Interviewer: The target is a probable nicotinate-nucleotide adenylyltransferase from Cyanobacteriota.

Its sequence is: MQIALFGTSADPPTAGHQKILKWLSESYDWVAVWAADNPFKSQQTPLSHRAAMLQLLITDINTTRQNITLEQELSSWRTLETVEKAKLRWGDDADYTLIIGSDLLHQLPRWYHIEDLLQKVQLLVIPRPGYVIDDFSLEGVRQLGGKIAIASLTGLDVSSTAFREQKDPDTLTPHVVAYIHQQHLYV

The starting binder is: SQEQRDFEEYDRLFEELFEMIAEVRERYGLPEGELSPGTYLHRYLHTDERARRKLARMAELVEFPDF

Here is the predicted structure of the unmutated complex.
Amino acid sequence: MQIALFGTSADPPTAGHQKILKWLSESYDWVAVWAADNPFKSQQTPLSHRAAMLQLLITDINTTRQNITLEQELSSWRTLETVEKAKLRWGDDADYTLIIGSDLLHQLPRWYHIEDLLQKVQLLVIPRPGYVIDDFSLEGVRQLGGKIAIASLTGLDVSSTAFREQKDPDTLTPHVVAYIHQQHLYV
Amino acid sequence: SQEQRDFEEYDRLFEELFEMIAEVRERYGLPEGELSPGTYLHRYLHTDERARRKLARMAELVEFPDF
Repeated sequence: MQIALFGTSADPPTAGHQKILKWLSESYDWVAVWAADNPFKSQQTPLSHRAAMLQLLITDINTTRQNITLEQELSSWRTLETVEKAKLRWGDDADYTLIIGSDLLHQLPRWYHIEDLLQKVQLLVIPRPGYVIDDFSLEGVRQLGGKIAIASLTGLDVSSTAFREQKDPDTLTPHVVAYIHQQHLYV
Repeated sequence: SQEQRDFEEYDRLFEELFEMIAEVRERYGLPEGELSPGTYLHRYLHTDERARRKLARMAELVEFPDF
């Protein structure tokens, strides 16, 4: 059983997140998603709102597989704990893949217990504009004992930051837009 | 190795911050799991210098993977 693990700030979730989740749904047996609780960010929309918006985005994904779930209990300040929780839920025999953006690749050697993490998960890199994926970084992951692959996504347009700066509702999905208005977020 | 020492220091600071969060939860009678640890930190501990110094040090030791 192939399980994708996807933690994201989702502040707010965008049409780009929807594209990623739809692609993952087609590529994996199960997609576990959560809104990340980043302790180093003091200016975040409350986690309950981000989780609610992420659930709305998931519900709007029209896929026959119905294999995407919000798993908010997986969120942790320590990624190794997230993987341990996933193994308790789906078993040690499943194959776990941690989903990351290409913007995170160069910081990876400084992740919490990175060598232990890489023994428990594979990595899948989602290309992001402006963040080059080079052979040196990929080989660095393999020298740490990890397996890493690059997702074959096209037309990726993922930016919660662009929404927060420009307020363009066309970067979001309709139910997320409605929630934002109803809750008076991002004013 | 330096990396192992950094992770051990991060773990110690993590445990100390979670103890502070647990104390806040008890003081205000809050149920476990209703708010995230980061929300407790930034809502109830944002002016606590011990918490702020621990966070600043943790950020120096470990990168947080935030997609």

Designer: Every structure and outcome here is a computed prediction, and none has been measured experimentally.

Interviewer: Can you tell me whether F7T in the binder improves or worsens binding?

Designer: It worsens predicted binding. The binder's Phe7, in helix 1, rests against the target's Trp111, Tyr112 and His113, whereas the threonine variant has no reliable bound pose. A small side chain probably cannot cover that aromatic patch, so Phe7 stays.

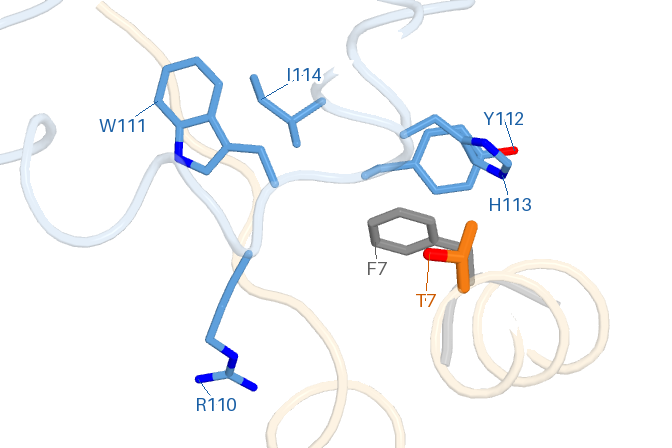
F7T is overlaid on the parent pose near target Trp111, Tyr112 and His113, with the old side chain gray, the new one orange and target residues blue. The close-ups each come from a single predicted structure, whose polar contacts are dashed; some don't hold up in repeat predictions, and the text doesn't count them.

Interviewer: Is L61Q bad news for binding?

Designer: Yes, predicted binding suffers badly, and the variant is dropped. The binder's Leu61, in helix 3, only grazes target Arg110, yet with glutamine no convincing complex emerges. The contacts don't explain this; leucine may support the binder's own fold.

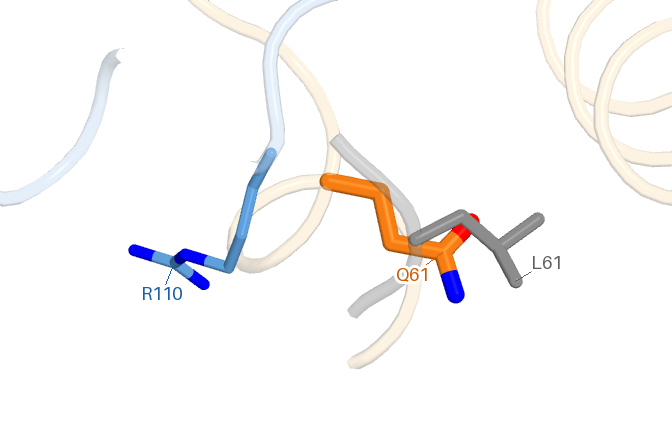
L61Q is shown beside target Arg110.

Interviewer: Could you say whether D11W is a favorable change?

Designer: It is predicted to be strongly unfavorable. The binder's Asp11, in helix 1, forms a salt bridge with target Arg78 and both touches and hydrogen-bonds to target Tyr112. The tryptophan variant cannot be placed with confidence. This spot seems to suit a compact, negatively charged group, and Asp11 stays.

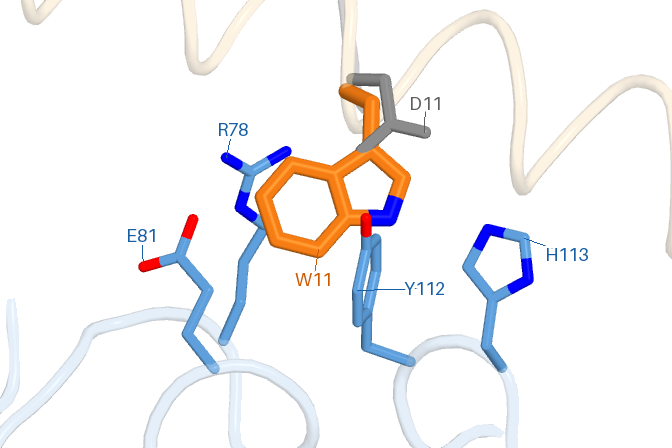
D11W is overlaid on the parent pose near target Arg78, Glu81, Tyr112 and His113.

Interviewer: Can I order L41I with F67L without worrying about losing binding?

Designer: Binding is expected to hold steady. In helix 2, isoleucine meets target Trp77 as leucine does. At the binder's C-terminus, Leu67 trades phenylalanine's broad contacts, including target Thr8, Ile20 and Ile100, for a smaller set with target Phe6, Gly7 and Arg128. With no clear gain, the parent sequence is unchanged.

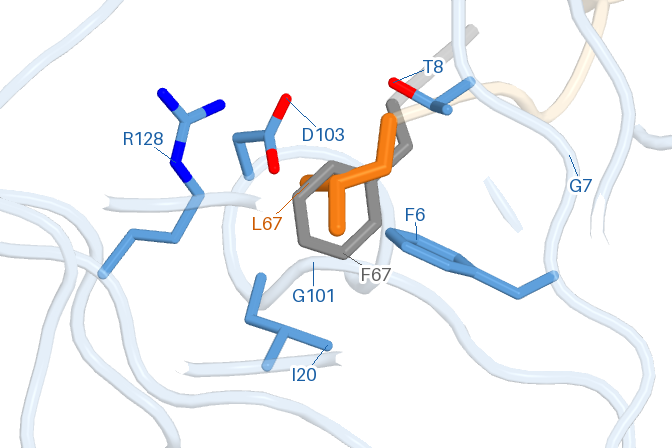
F67L is shown among target Phe6, Gly7, Thr8, Ile20 and Arg128.

Interviewer: Does E3R improve or worsen binding?

Designer: It improves predicted binding. The binder's Glu3, early in helix 1, has no lasting partner, while Arg3 forms a salt bridge with target Glu115. A long, positive side chain reaching that acid is the likely reason. E3R joins the parent sequence.

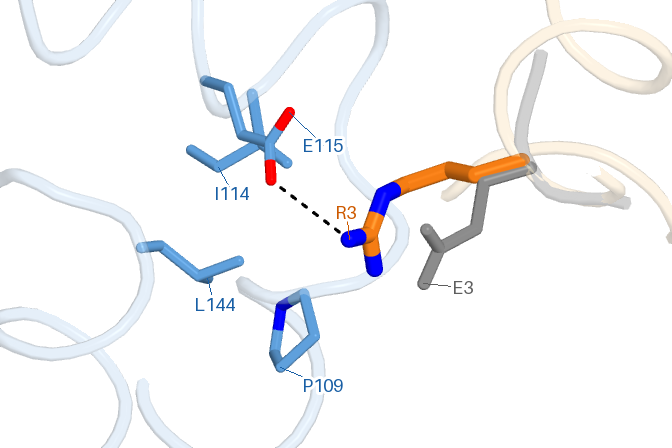
E3R is shown with target Pro109, Ile114, Glu115 and Leu144.

Interviewer: Frankly, is F64Q bad news?

Designer: Yes, modelled binding suffers. Phe64, in the binder's tail, nestles among target Asn38, Pro39, Phe40 and Trp77, and glutamine keeps only the Phe40 contact. A flexible polar group probably fills this largely nonpolar site less well than a ring. Phe64 stays.

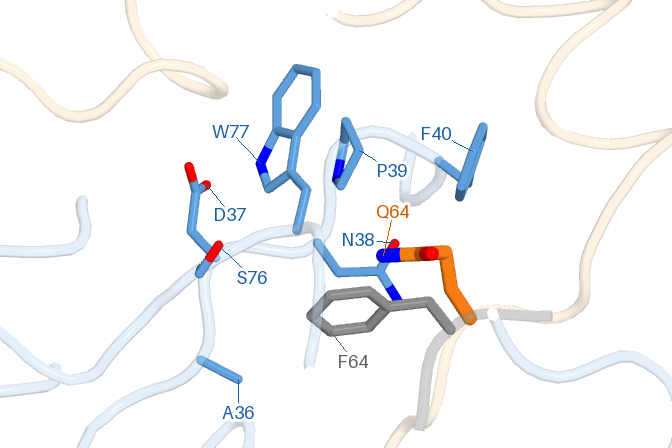
F64Q is shown with target Asn38, Pro39, Phe40 and Trp77.

Interviewer: Would F7Y together with G38S be favorable?

Designer: Yes, the prediction is favorable. The binder's Tyr7 still lies against target Tyr112 and His113, and adds hydrogen bonds to the target backbone at Trp111, His113 and Ile114. In helix 2, Ser38 keeps glycine's backbone bond to target Asp37 and adds hydrogen bonds to target Asp37, Trp77 and the Asn38 backbone.

The salt bridge from binder Glu15 to target Arg78 is lost, but the new hydroxyls appear to outweigh that. Both substitutions carry forward, and neither can be credited alone.

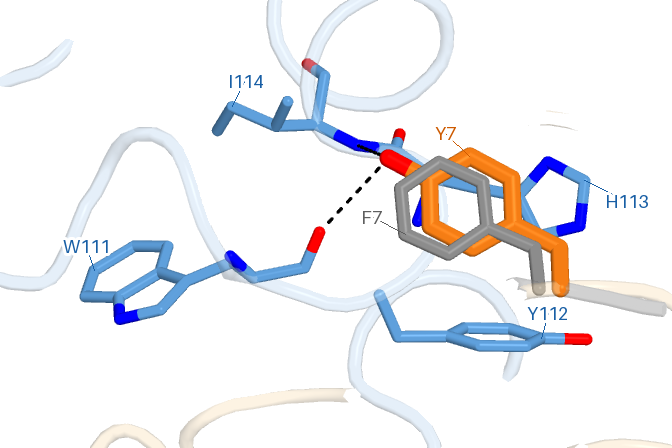
F7Y is shown with target Trp111, Tyr112, His113 and Ile114.

Interviewer: Can I order F14H with T39E without losing binding?

Designer: Yes, binding is expected to improve. In helix 1, His14 lies against target Trp77 and Arg78 as phenylalanine does, but with a more polar ring. In helix 2, Thr39 has no stable contact, whereas Glu39 touches target Leu47 and hydrogen-bonds to its backbone. That new attachment may help, though the two effects are not separated. Both enter the parent sequence.

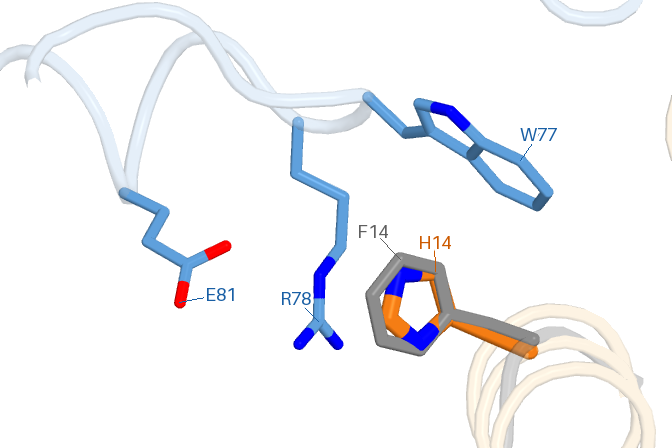
F14H is shown with target Trp77, Arg78 and Glu81.

Interviewer: Do S36R and E63K together improve or worsen binding?

Designer: They worsen predicted binding. Ser36, in the loop before helix 2, hydrogen-bonds to target Asp37. Arginine makes a salt bridge there but comes close to the target's positive Lys85, and binder Ser38 and Glu39 lose hydrogen bonds. In the tail, Lys63 keeps the backbone bond to target Arg110 but replaces glutamate's salt bridge with a like charge. Either repulsion could contribute, and neither substitution is kept.

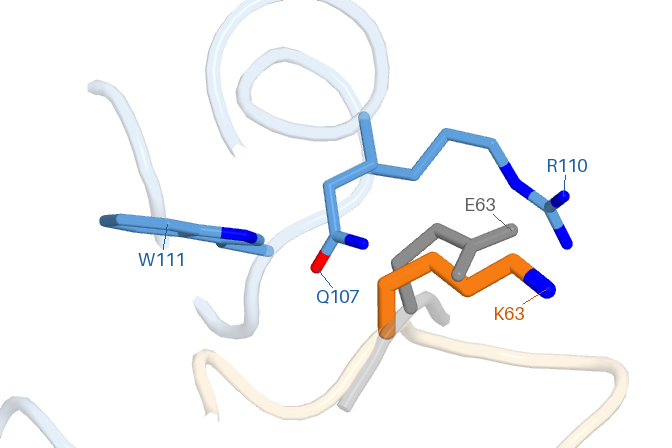
E63K is shown with target Gln107, Arg110 and Trp111.

Interviewer: Is S36Y on its own bad news?

Designer: Yes, computed binding falls. The binder's Tyr36 loses serine's hold on target Asp37 and finds no steady replacement. Some contacts appear further along the binder, but Arg3 loses its salt bridge, Pro37 leaves target Trp77, and Ser38 loses its backbone bond to target Asp37. Both variants at position 36 suggest that bulk unsettles the neighboring contacts, so serine stays.

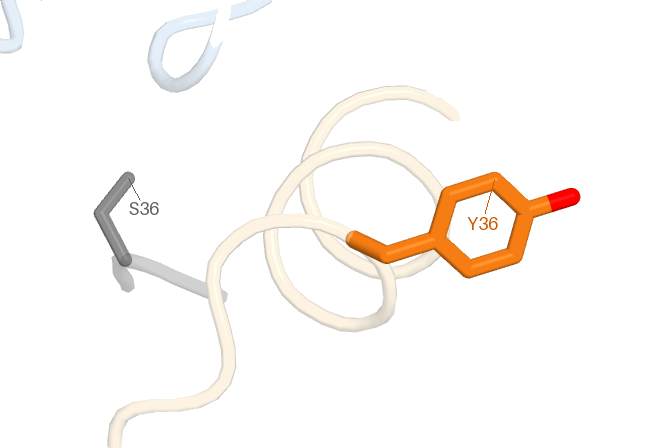
S36Y is shown with the parent binder overlaid on the new pose and no target residue near enough to draw.

Interviewer: Could you say whether A59Q with L61G is favorable?

Designer: The pair is predicted to be very unfavorable and is dropped. In helix 3, Gln59 touches target Phe40 as alanine does, and Gly61, like leucine, only skims the target. Elsewhere, hydrogen bonds from binder Glu60 to target Arg110 and from binder Tyr7 to target Trp111 disappear. Glycine may loosen the helix, which fits the structural role suggested by L61Q, although A59Q could share the blame.

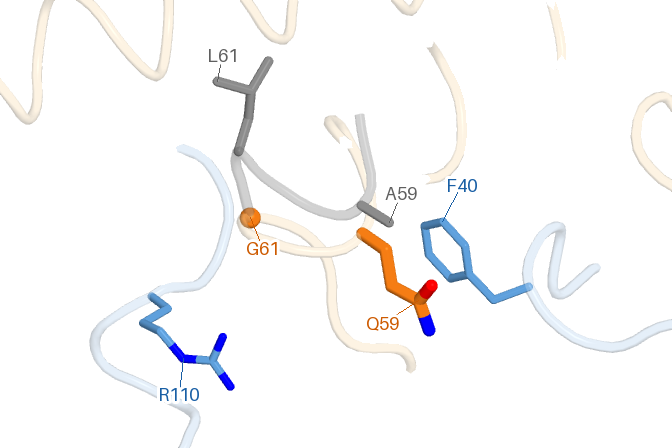
A59Q and L61G are shown with target Phe40 and Arg110.

Interviewer: Can I order A22E with S38A without sacrificing binding?

Designer: Predicted binding holds steady. Position 22, in helix 1, has no lasting target contact either way. The binder's Ala38 gives up serine's side-chain hydrogen bonds, but keeps the backbone bond and sits against target Asp37, Pro39 and Trp77. The hydroxyl therefore looks dispensable in this pairing. The parent sequence stays as it is.

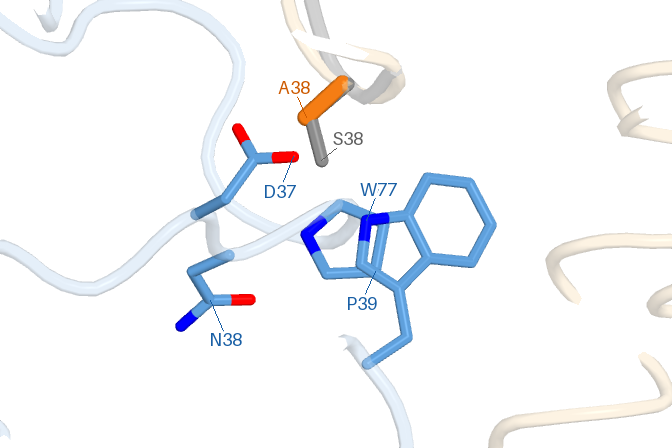
S38A is shown with target Asp37, Asn38, Pro39 and Trp77.

Interviewer: Does H42R improve or worsen binding?

Designer: Neither; the prediction looks neutral. His42, in helix 2, hydrogen-bonds to the backbone of target Pro39 and touches target Lys41 and Ser42. Arginine bonds instead to the target's Gln44 and the backbone of its Asn38 and Lys41. This loop seems to offer acceptors for either donor, and His42 is retained.

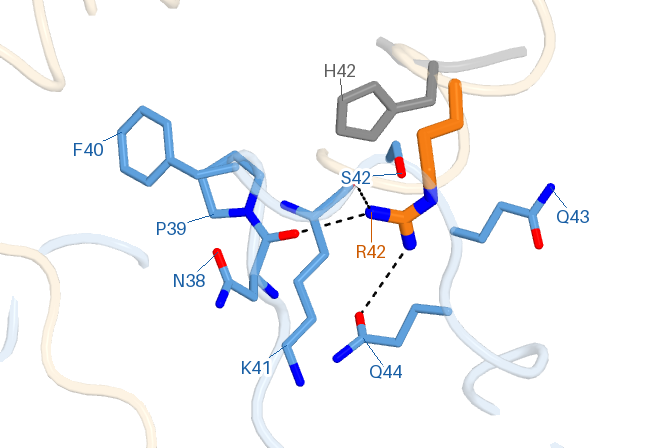
H42R is shown beside the target stretch from Asn38 to Gln44.

Interviewer: Is F67D bad news for binding?

Designer: No, it is predicted to be neutral. In the current parent sequence, the terminal Phe67 contacts only target Ile100. Aspartate instead hydrogen-bonds to target Thr8 and Ser9 and pairs with target Lys41, while binder His14 and Leu41 lose contact with target Trp77. Gains and losses may cancel, and the substitution is not adopted.

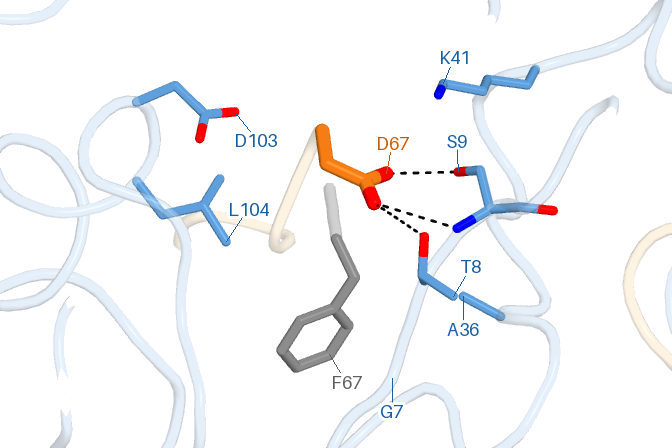
F67D is shown with target Thr8, Ser9 and Lys41.

Interviewer: Would E63D with F67G be a favorable change?

Designer: It is modelled as neither favorable nor harmful. The binder's Asp63, though shorter than glutamate, preserves the salt bridge and backbone bond with target Arg110. Gly67 loses the contact with target Ile100 and merely brushes target Ser9 and Leu104, again suggesting that the terminal ring is optional. Neither carries forward.

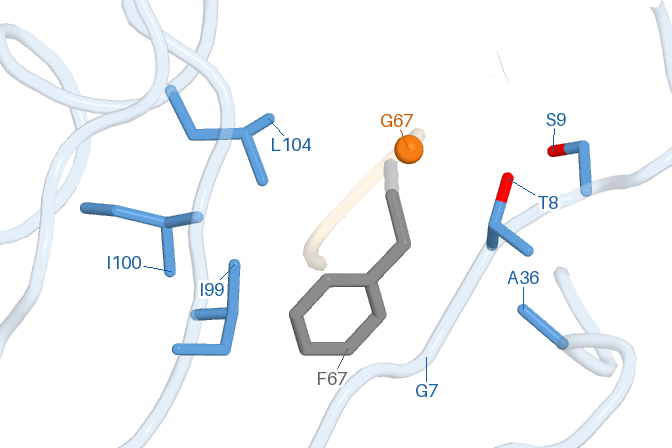
F67G is shown with target Ser9, Ile100 and Leu104.

Interviewer: Can I order P37R with E63Q without worrying about binding?

Designer: Binding is expected to stay about the same. Pro37, opening helix 2, rests on target Trp77, which arginine hardly reaches. The binder's Gln63 loses the salt bridge to target Arg110 but keeps the backbone bond and adds contact with target Trp111. A negative charge there thus seems unnecessary, at least in this pair. The parent sequence is unchanged.

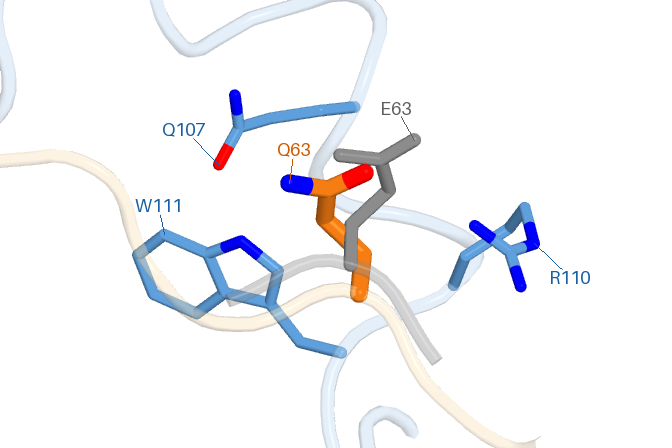
E63Q is shown with target Gln107, Arg110 and Trp111.

Interviewer: Which design comes out best overall?

Designer: The one carrying E3R, F7Y, F14H, G38S and T39E. Its predicted binding is far better than the starting binder's, and its interface is modelled with confidence.

Its sequence is: SQRQRDYEEYDRLHEELFEMIAEVRERYGLPEGELSPSEYLHRYLHTDERARRKLARMAELVEFPDF

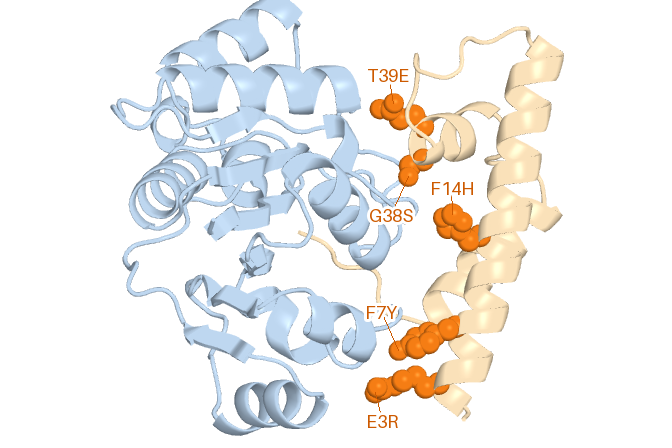
The whole final complex is shown with the target pale blue, the binder pale orange and the side chains that differ from the start as orange spheres.

Interviewer: What does this target want from a binder?

Designer: Along helix 1, the predictions favor a positive residue at position 3 for target Glu115, an aromatic ring at 7 for target Tyr112 and His113, and aspartate at 11 for target Arg78 and Tyr112. Tyrosine at 7 also reaches the target backbone.

Around helix 2, they favor small residues at 36 and 38 beside target Asp37, and accept histidine or arginine as a hydrogen-bond donor at 42. Binder Glu39, next to target Leu47, is favored in combination with His14. Target Trp77 and Phe40 are best covered by largely nonpolar side chains, notably the binder's Phe64. Leucine is preferred at 61, even though it scarcely meets the target.

The predictions argue against shrinking the ring at 7, adding bulk at 11 or 36, and putting glutamine at 61 or 64. Position 63 keeps its backbone bond to target Arg110 with every substitution tried there, though a positive charge is suspect. Position 67 tolerates very different side chains with little change in predicted binding.